# Fitting a nanobody to riboflavin synthase

An aspartate sits on a strand of riboflavin synthase, with a lysine beside it and a glutamate in the preceding loop. This charged patch is where our binder, a nanobody, is modelled to dock. Structures and outcomes alike are computed, with each effect judged by comparing predicted interfaces rather than by measurement.

Target: MFTGIVQTQATIFSVSDQGSFRHLVVKTEPQFLQNLAIGASIAINGCCLTVVEFSDTEVHFDVIDETLRLTNLGLLGEGDKVNLERSLKVGDEIGGHAVSGHIHCQGKVNKIDTSENNVAMWIELPEQYTPYLFAKGFIAVNGASLTVGQVEANCFSLHLIPETLRLTNLESTQVGDSLNIELDQQTITIVETVERVLAKRQ

Starting nanobody: EVQLVESGGGLVQAGGSLRLSCAASGFTISRDIMGWYRQAPGKQRVVVASIDSSGITLYPDSVKGRFTISRDNAKNTVYLQMNSLKPEDTAVYYCAKRRPYSTEYIHWGQGTQVTVSS

The two are predicted to dock like this:
Amino acid sequence: MFTGIVQTQATIFSVSDQGSFRHLVVKTEPQFLQNLAIGASIAINGCCLTVVEFSDTEVHFDVIDETLRLTNLGLLGEGDKVNLERSLKVGDEIGGHAVSGHIHCQGKVNKIDTSENNVAMWIELPEQYTPYLFAKGFIAVNGASLTVGQVEANCFSLHLIPETLRLTNLESTQVGDSLNIELDQQTITIVETVERVLAKRQ
Amino acid sequence: EVQLVESGGGLVQAGGSLRLSCAASGFTISRDIMGWYRQAPGKQRVVVASIDSSGITLYPDSVKGRFTISRDNAKNTVYLQMNSLKPEDTAVYYCAKRRPYSTEYIHWGQGTQVTVSS
């Protein structure tokens, strides 16, 4: 379980194919790997991965083929920046919203409008996810808990403040980039429940 | 055609310094991840420094504090400053480029030899 409050940007140190999975080595500062254990969960660009090896500055993951296809983790190589969040401990504060670390799809960056103090980023999802996009709702984008701005069909806007840009890899994002999307579970539950009720009234 | 040409290698005594240069042509380095790699005889090629479009750098622990990567976008050139050189730094050094979040082919230079004598 995660909050969507990105703790740091980390860097891909190496990527190697191992036949049935891909081995990722992620390099970060020692404070983000303190008290880590083999088998612990870490969100990488919002994708929940299991720690298979670590050192003071490196953490390793084995990523299965389906995850590589579903997420932007399949595009990673040496030098790429990723958002990192460690799983919640009992007693931790929850800053964002409830984030599972299970990615629903990749969104494509459609347009970026930059002004003096603001970045407006428009993201297009596969059309099947249109019912789950609501203005002022929560969405996790590359593991960052964000508020949906405007919604136009299968596209939504984000209005990114300087703190979010500084803490996440969204600052370096360009038009055409793919971002990991986790839809809000409360929104999914409401939409699917209403659809079920309406189908019964036929 | 993408080309990367390394220069500045040579023989140096332990504790000395060298500055490697990588001149790029056929693309603009400002958009890509640029890196320096080295290959010692009989070993695999490994990264020793990288720099992204925002200027953020990565170093393995073996060279951190001794090696510094930098870029000059106006000259389309990437540098590696190597200080406090050790005999174990002896290798062929390669410049490389990679597009972020892409499976495109990594382009390599031809390499420059660095030899550190004890």

## P100E and S102R

In the binder's CDR3, Pro100 grazes target Asp80, and Ser102 shares a backbone hydrogen bond with target Leu75. What if both become charged?

The variant comes out far behind the start in the prediction. It has no reliable pose, so contacts cannot explain why.

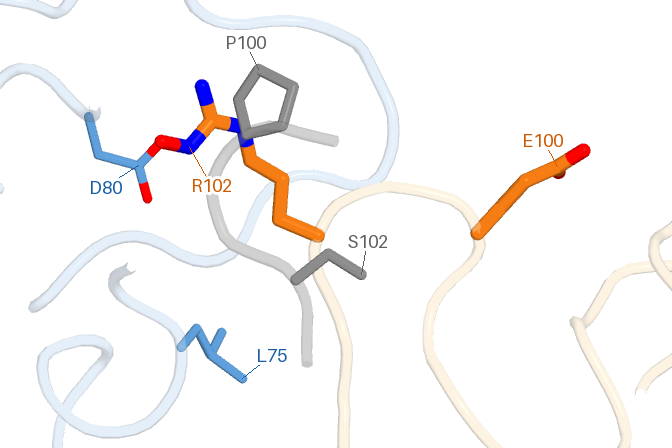
P100E and S102R, old side chains gray and new orange, with target Leu75 and Asp80 in blue. Each close-up shows one of several predicted models, with close polar atoms joined by dashes; some don't hold up in repeat predictions, and the text doesn't count them.

## Y101F and S102G

Binder Tyr101 hydrogen-bonds to the target's Asn45, Asn169, Asp80 and Lys81, and rests against its Asn72, Leu75 and Leu76. Can it spare its hydroxyl while Ser102 becomes glycine?

A much weaker binder is expected, its placement uncertain. Lost hydrogen bonds or a floppier loop could be responsible.

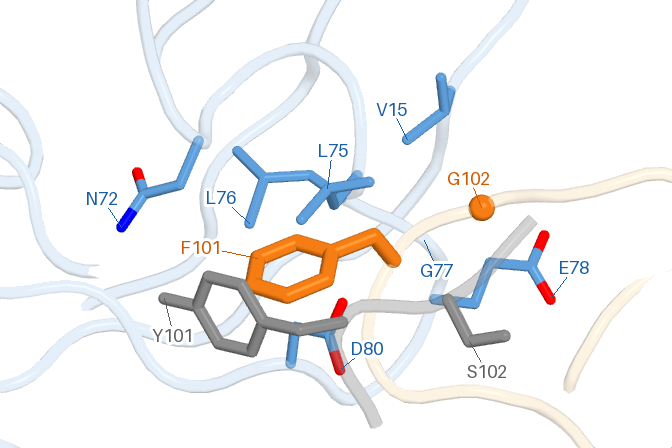
Y101F and S102G overlaid on the earlier pose, near target Asn72, Leu75 and Asp80.

## L58F and R98Y

Binder Leu58 touches target Thr11, Phe13 and Lys27, while binder Arg98 forms a salt bridge with target Asp80. Would aromatic rings suit both places?

This pair falls far behind in the prediction. No trustworthy pose emerges, perhaps through crowding or lost charge.

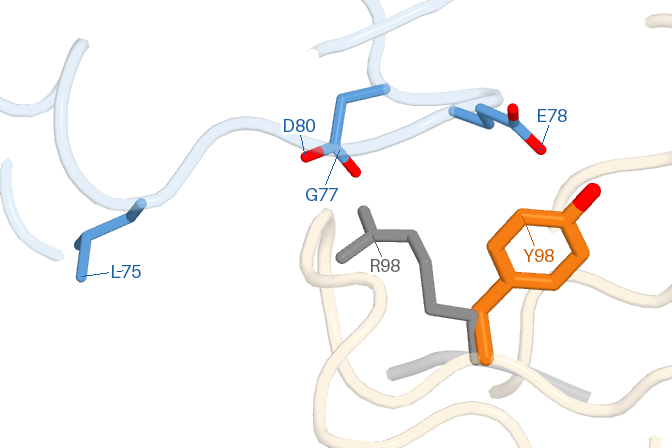
R98Y overlaid on the earlier pose, near target Gly77, Glu78 and Asp80.

## I33Y

Ile33 in CDR1 lies against target Gly79 and Asp80. How does tyrosine fare there?

It is expected to make a far weaker binder. The docking is uncertain, but the ring may be too bulky.

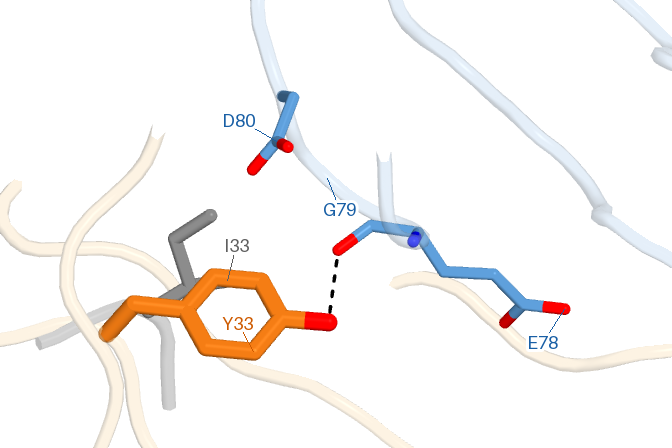
I33Y beside target Glu78, Gly79 and Asp80.

## L58V and P100L

What about shortening binder Leu58, against target Phe13, and putting leucine at Pro100, near target Asp80?

This step comes out behind in the prediction, without a dependable pose. Valine may reach less well, or CDR3 may miss proline's stiffness.

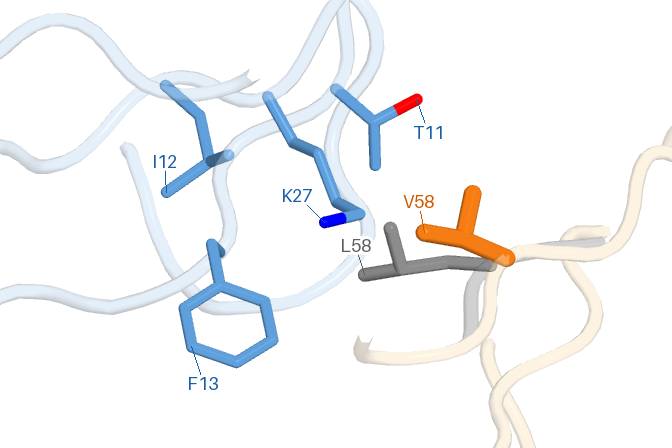
L58V overlaid on the earlier pose, near target Thr11, Phe13 and Lys27.

## P100T and Y101N

Binder Pro100 and Tyr101 both meet target Asp80. Could small polar residues serve instead?

A weaker binder is expected. Its position is unresolved, though losing the ring's packing is a plausible cost.

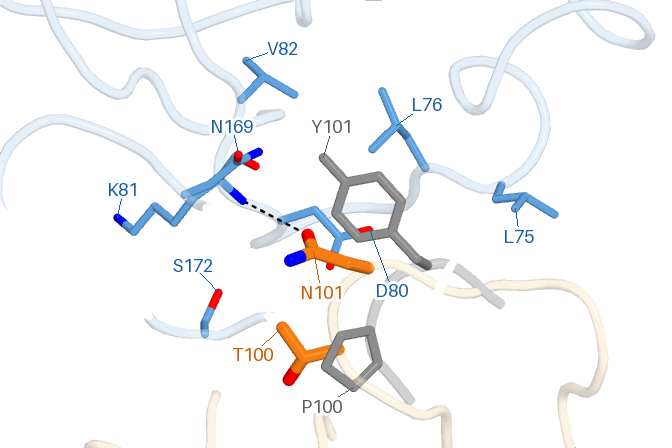
P100T and Y101N near target Leu76, Asp80 and Asn169.

## R98L

Besides its salt bridge, binder Arg98 contacts target Gly77 and hydrogen-bonds to the backbone of target Glu78. What does leucine do here?

The mutation lands far behind in the prediction, with no convincing pose. Leucine, like tyrosine earlier, lacks the positive charge that probably anchors this loop.

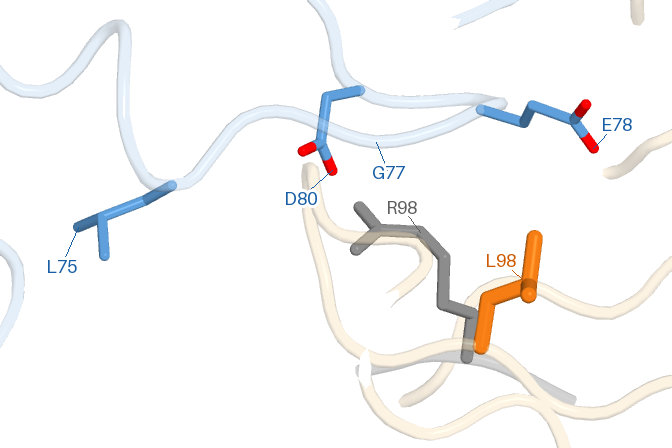
R98L overlaid on the earlier pose, near target Gly77, Glu78 and Asp80.

## L58Y and Y59Q

In CDR2, Leu58 leans on target Phe13 and Tyr59 brushes target Lys27. What follows if they become tyrosine and glutamine?

Expect a much weaker binder, leaving the start as the current lead. Without a settled pose, the cause stays open.

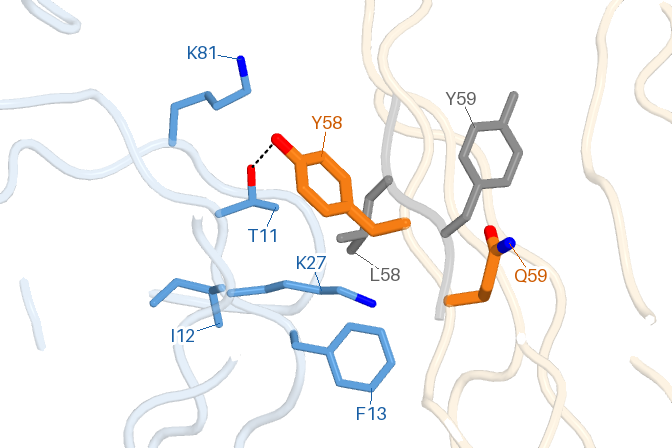
L58Y and Y59Q near target Thr11, Phe13 and Lys27.

## S102Q and T103A

Binder Ser102 holds the backbone of target Leu75, while its neighbor Thr103 only skims that residue and target Gly74. How do glutamine and alanine compare?

They come out ahead in the prediction and join the current lead. Both now form backbone hydrogen bonds with target Leu75, and binder Arg98 and Arg99 gain bonds to target Gly77 and Gln174, respectively. Some CDR1 and CDR2 packing is lost, but CDR3 seems better seated, through either mutation or both.

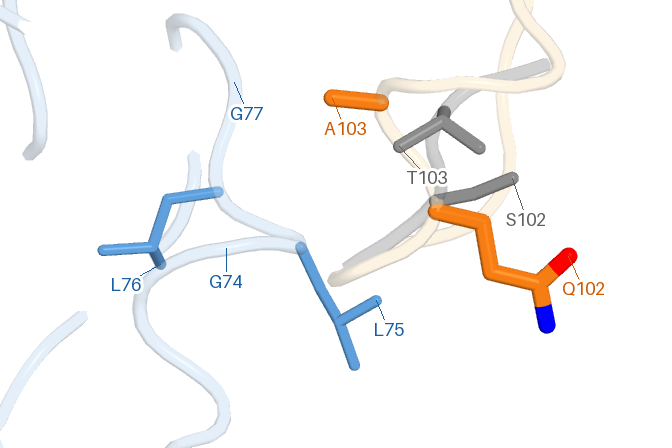
S102Q and T103A beside target Gly74, Leu75 and Leu76.

## S50L

Ser50 in CDR2 hardly reaches target Gly79. What does a larger, nonpolar side chain do?

A stronger binder is expected, and the mutation is kept. Leu50 packs against target Glu78, probably filling a gap, and binder Ile33 regains contact with target Gly79.

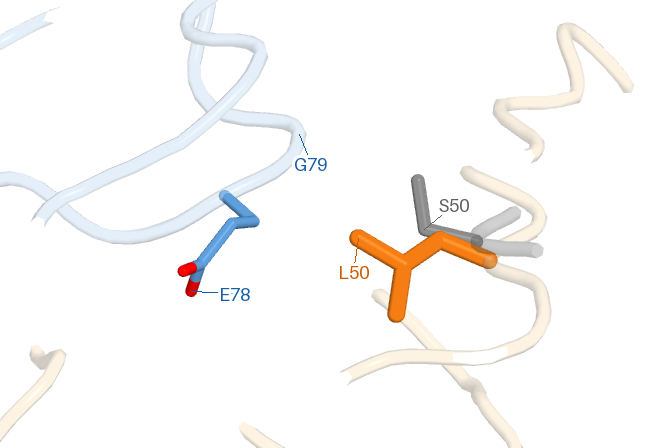
S50L beside target Glu78 and Gly79.

## Y101L

Binder Tyr101 still bonds to target Asn45 and Asn169. Can leucine stand in?

It finishes far behind the current lead in the prediction. Leu101 retains only packing on target Leu76 and its backbone bond to target Asp80, suggesting that nonpolar contact alone is insufficient.

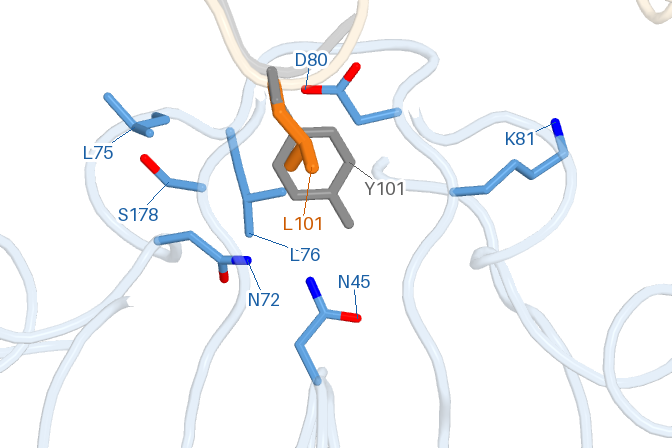
Y101L among target Asn45, Leu76 and Asp80.

## I33R

Binder Ile33 rests on target Gly79 and the acidic Asp80. What about arginine?

The result is expected to be a far weaker binder. Arg33 bonds to the Gly79 backbone and pairs with Asp80, but the pose shifts and binder Leu58 loses target Phe13. The rearrangement may cost more than the salt bridge returns.

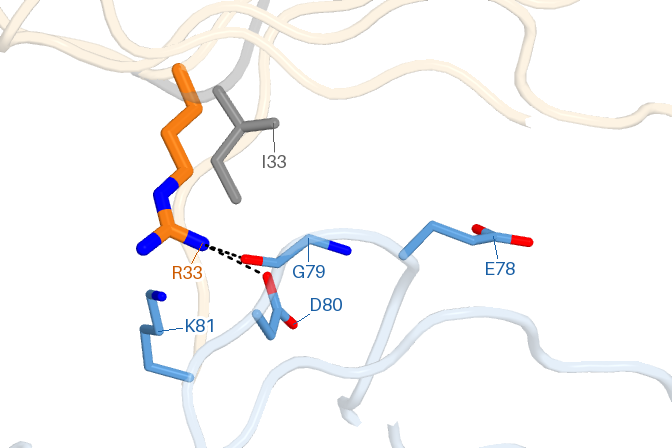
I33R near target Gly79, Asp80 and Lys81.

## Y101F

What if binder Tyr101, bonded to target Asn45 and Asn169, loses only its hydroxyl?

The prediction puts this step far behind. Phe101 still contacts target Leu76 and Asp80, but the asparagine bonds vanish, so the hydroxyl appears important in this arrangement.

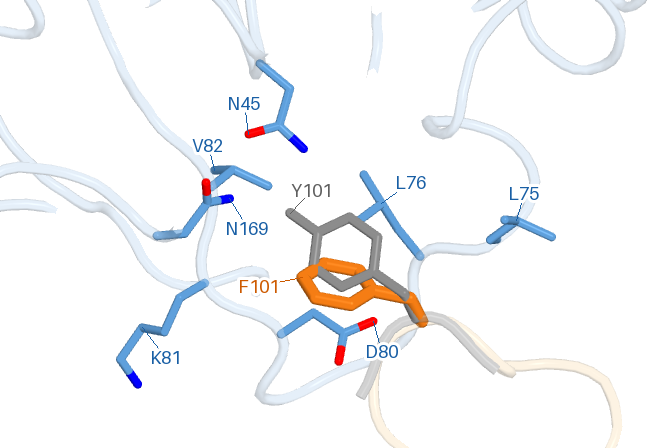
Y101F among target Asn45, Asp80 and Asn169.

## L50S and Y101G

Binder Leu50 covers target Glu78, and binder Tyr101 covers target Leu75 and Leu76. What happens when both shrink?

A much weaker binder is expected. Ser50 scarcely meets target Gly79, and Gly101 keeps just its backbone bond to target Asp80. Both losses probably contribute.

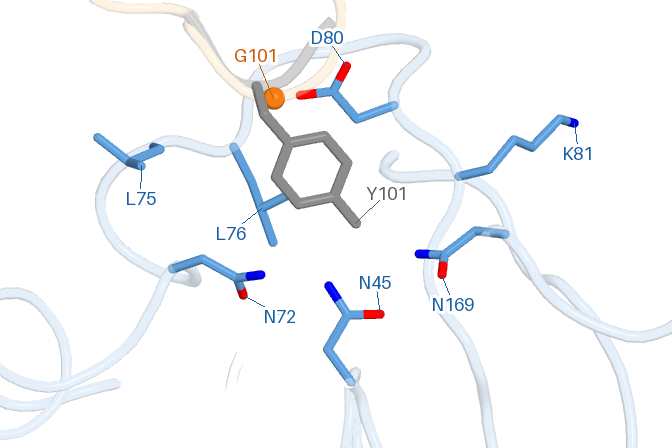
Y101G among target Asn45, Leu76 and Asp80.

## Y101F and A103G

Suppose binder Tyr101 again loses its hydroxyl while Ala103, bonded to target Leu75, becomes glycine. Where does the pair rank?

It comes out behind in the prediction. Gly103 preserves the backbone bond, but Phe101 again lacks the bonds to the target's asparagines, the likely cost.

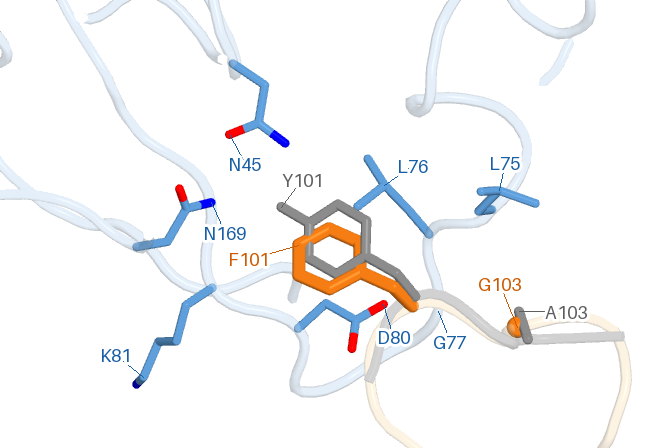
Y101F and A103G near target Asn45, Leu75 and Asn169.

## I33L and I56D

Binder Ile33 sits on target Gly79 and Asp80, and binder Ile56 now only grazes target Lys81. What do leucine and aspartate bring?

Together they come out ahead in the prediction and become the current lead. Asp56 forms a salt bridge with target Lys81, while Leu33 touches only lightly. Binder Arg99 pairs with target Asp177, and binder Tyr101 trades its bonds to the target's asparagines for one to Ser172. The new charge pairs may explain the gain, though neither mutation is tested alone.

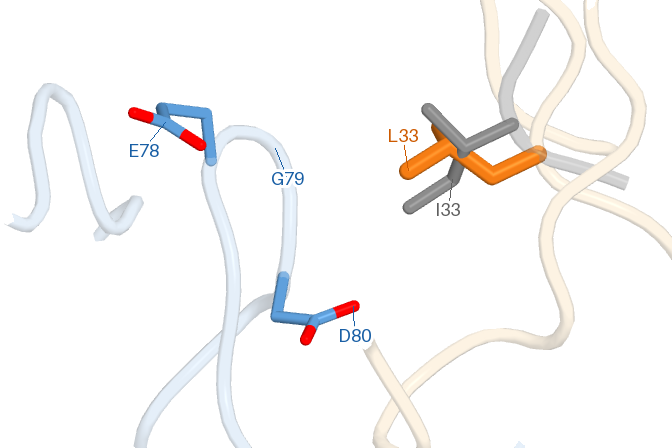
I33L beside target Glu78, Gly79 and Asp80.

## Y101F alongside Leu33 and Asp56

Binder Tyr101 now lies against target Asp80, Lys81 and Ser172, hydrogen-bonding to the serine. How does phenylalanine fare here?

It comes out about level in the prediction, and the current lead keeps tyrosine. The serine bond disappears but the packing stays, so the ring apparently suffices in this setting.

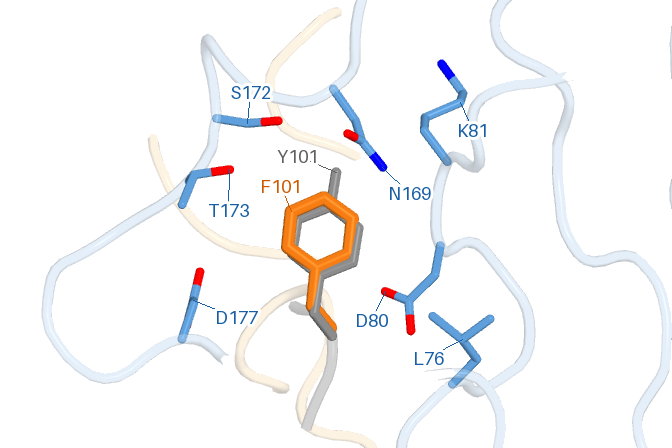
Y101F among target Asp80, Lys81 and Ser172.

## Q102A and A103E

Binder Gln102 brushes target residues including Leu75 and Asp177, and binder Ala103 bonds to the Leu75 backbone. What if they become alanine and glutamate?

A far weaker binder is expected. Glu103 exchanges the backbone bond for a salt bridge with target Arg22, and binder Tyr101 leaves target Lys81 and Ser172. CDR3 may be pulled out of place.

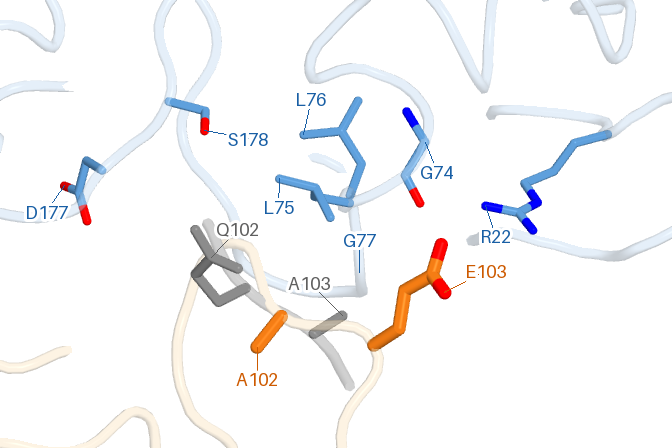
Q102A and A103E near target Arg22, Leu75 and Asp177.

## I33L, S50L, I56D, S102Q and T103A together

The best design carries these five mutations and is expected to be a far stronger binder than the start.

Final nanobody: EVQLVESGGGLVQAGGSLRLSCAASGFTISRDLMGWYRQAPGKQRVVVALIDSSGDTLYPDSVKGRFTISRDNAKNTVYLQMNSLKPEDTAVYYCAKRRPYQAEYIHWGQGTQVTVSS

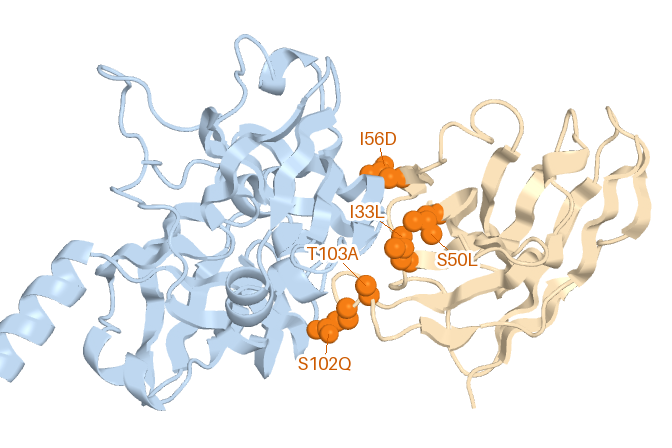
The final complex, target pale blue and binder pale orange, with changed side chains as orange spheres.

What does this target want? The predictions favor matched charges: binder Arg98 against target Asp80, Arg99 against target Asp177, and Asp56 against target Lys81. They favor leucines at binder positions 50 and 58, resting on target Glu78 and Phe13, and the Gln102–Ala103 pair holding the binder's backbone against target Leu75. Position 101 does best with an aromatic ring, and tyrosine is safer because its hydroxyl matters in some arrangements.

The predictions discourage removing Arg98, shrinking position 101, or placing tyrosine or arginine at position 33. They also disfavor variants that gain a salt bridge while displacing established contacts.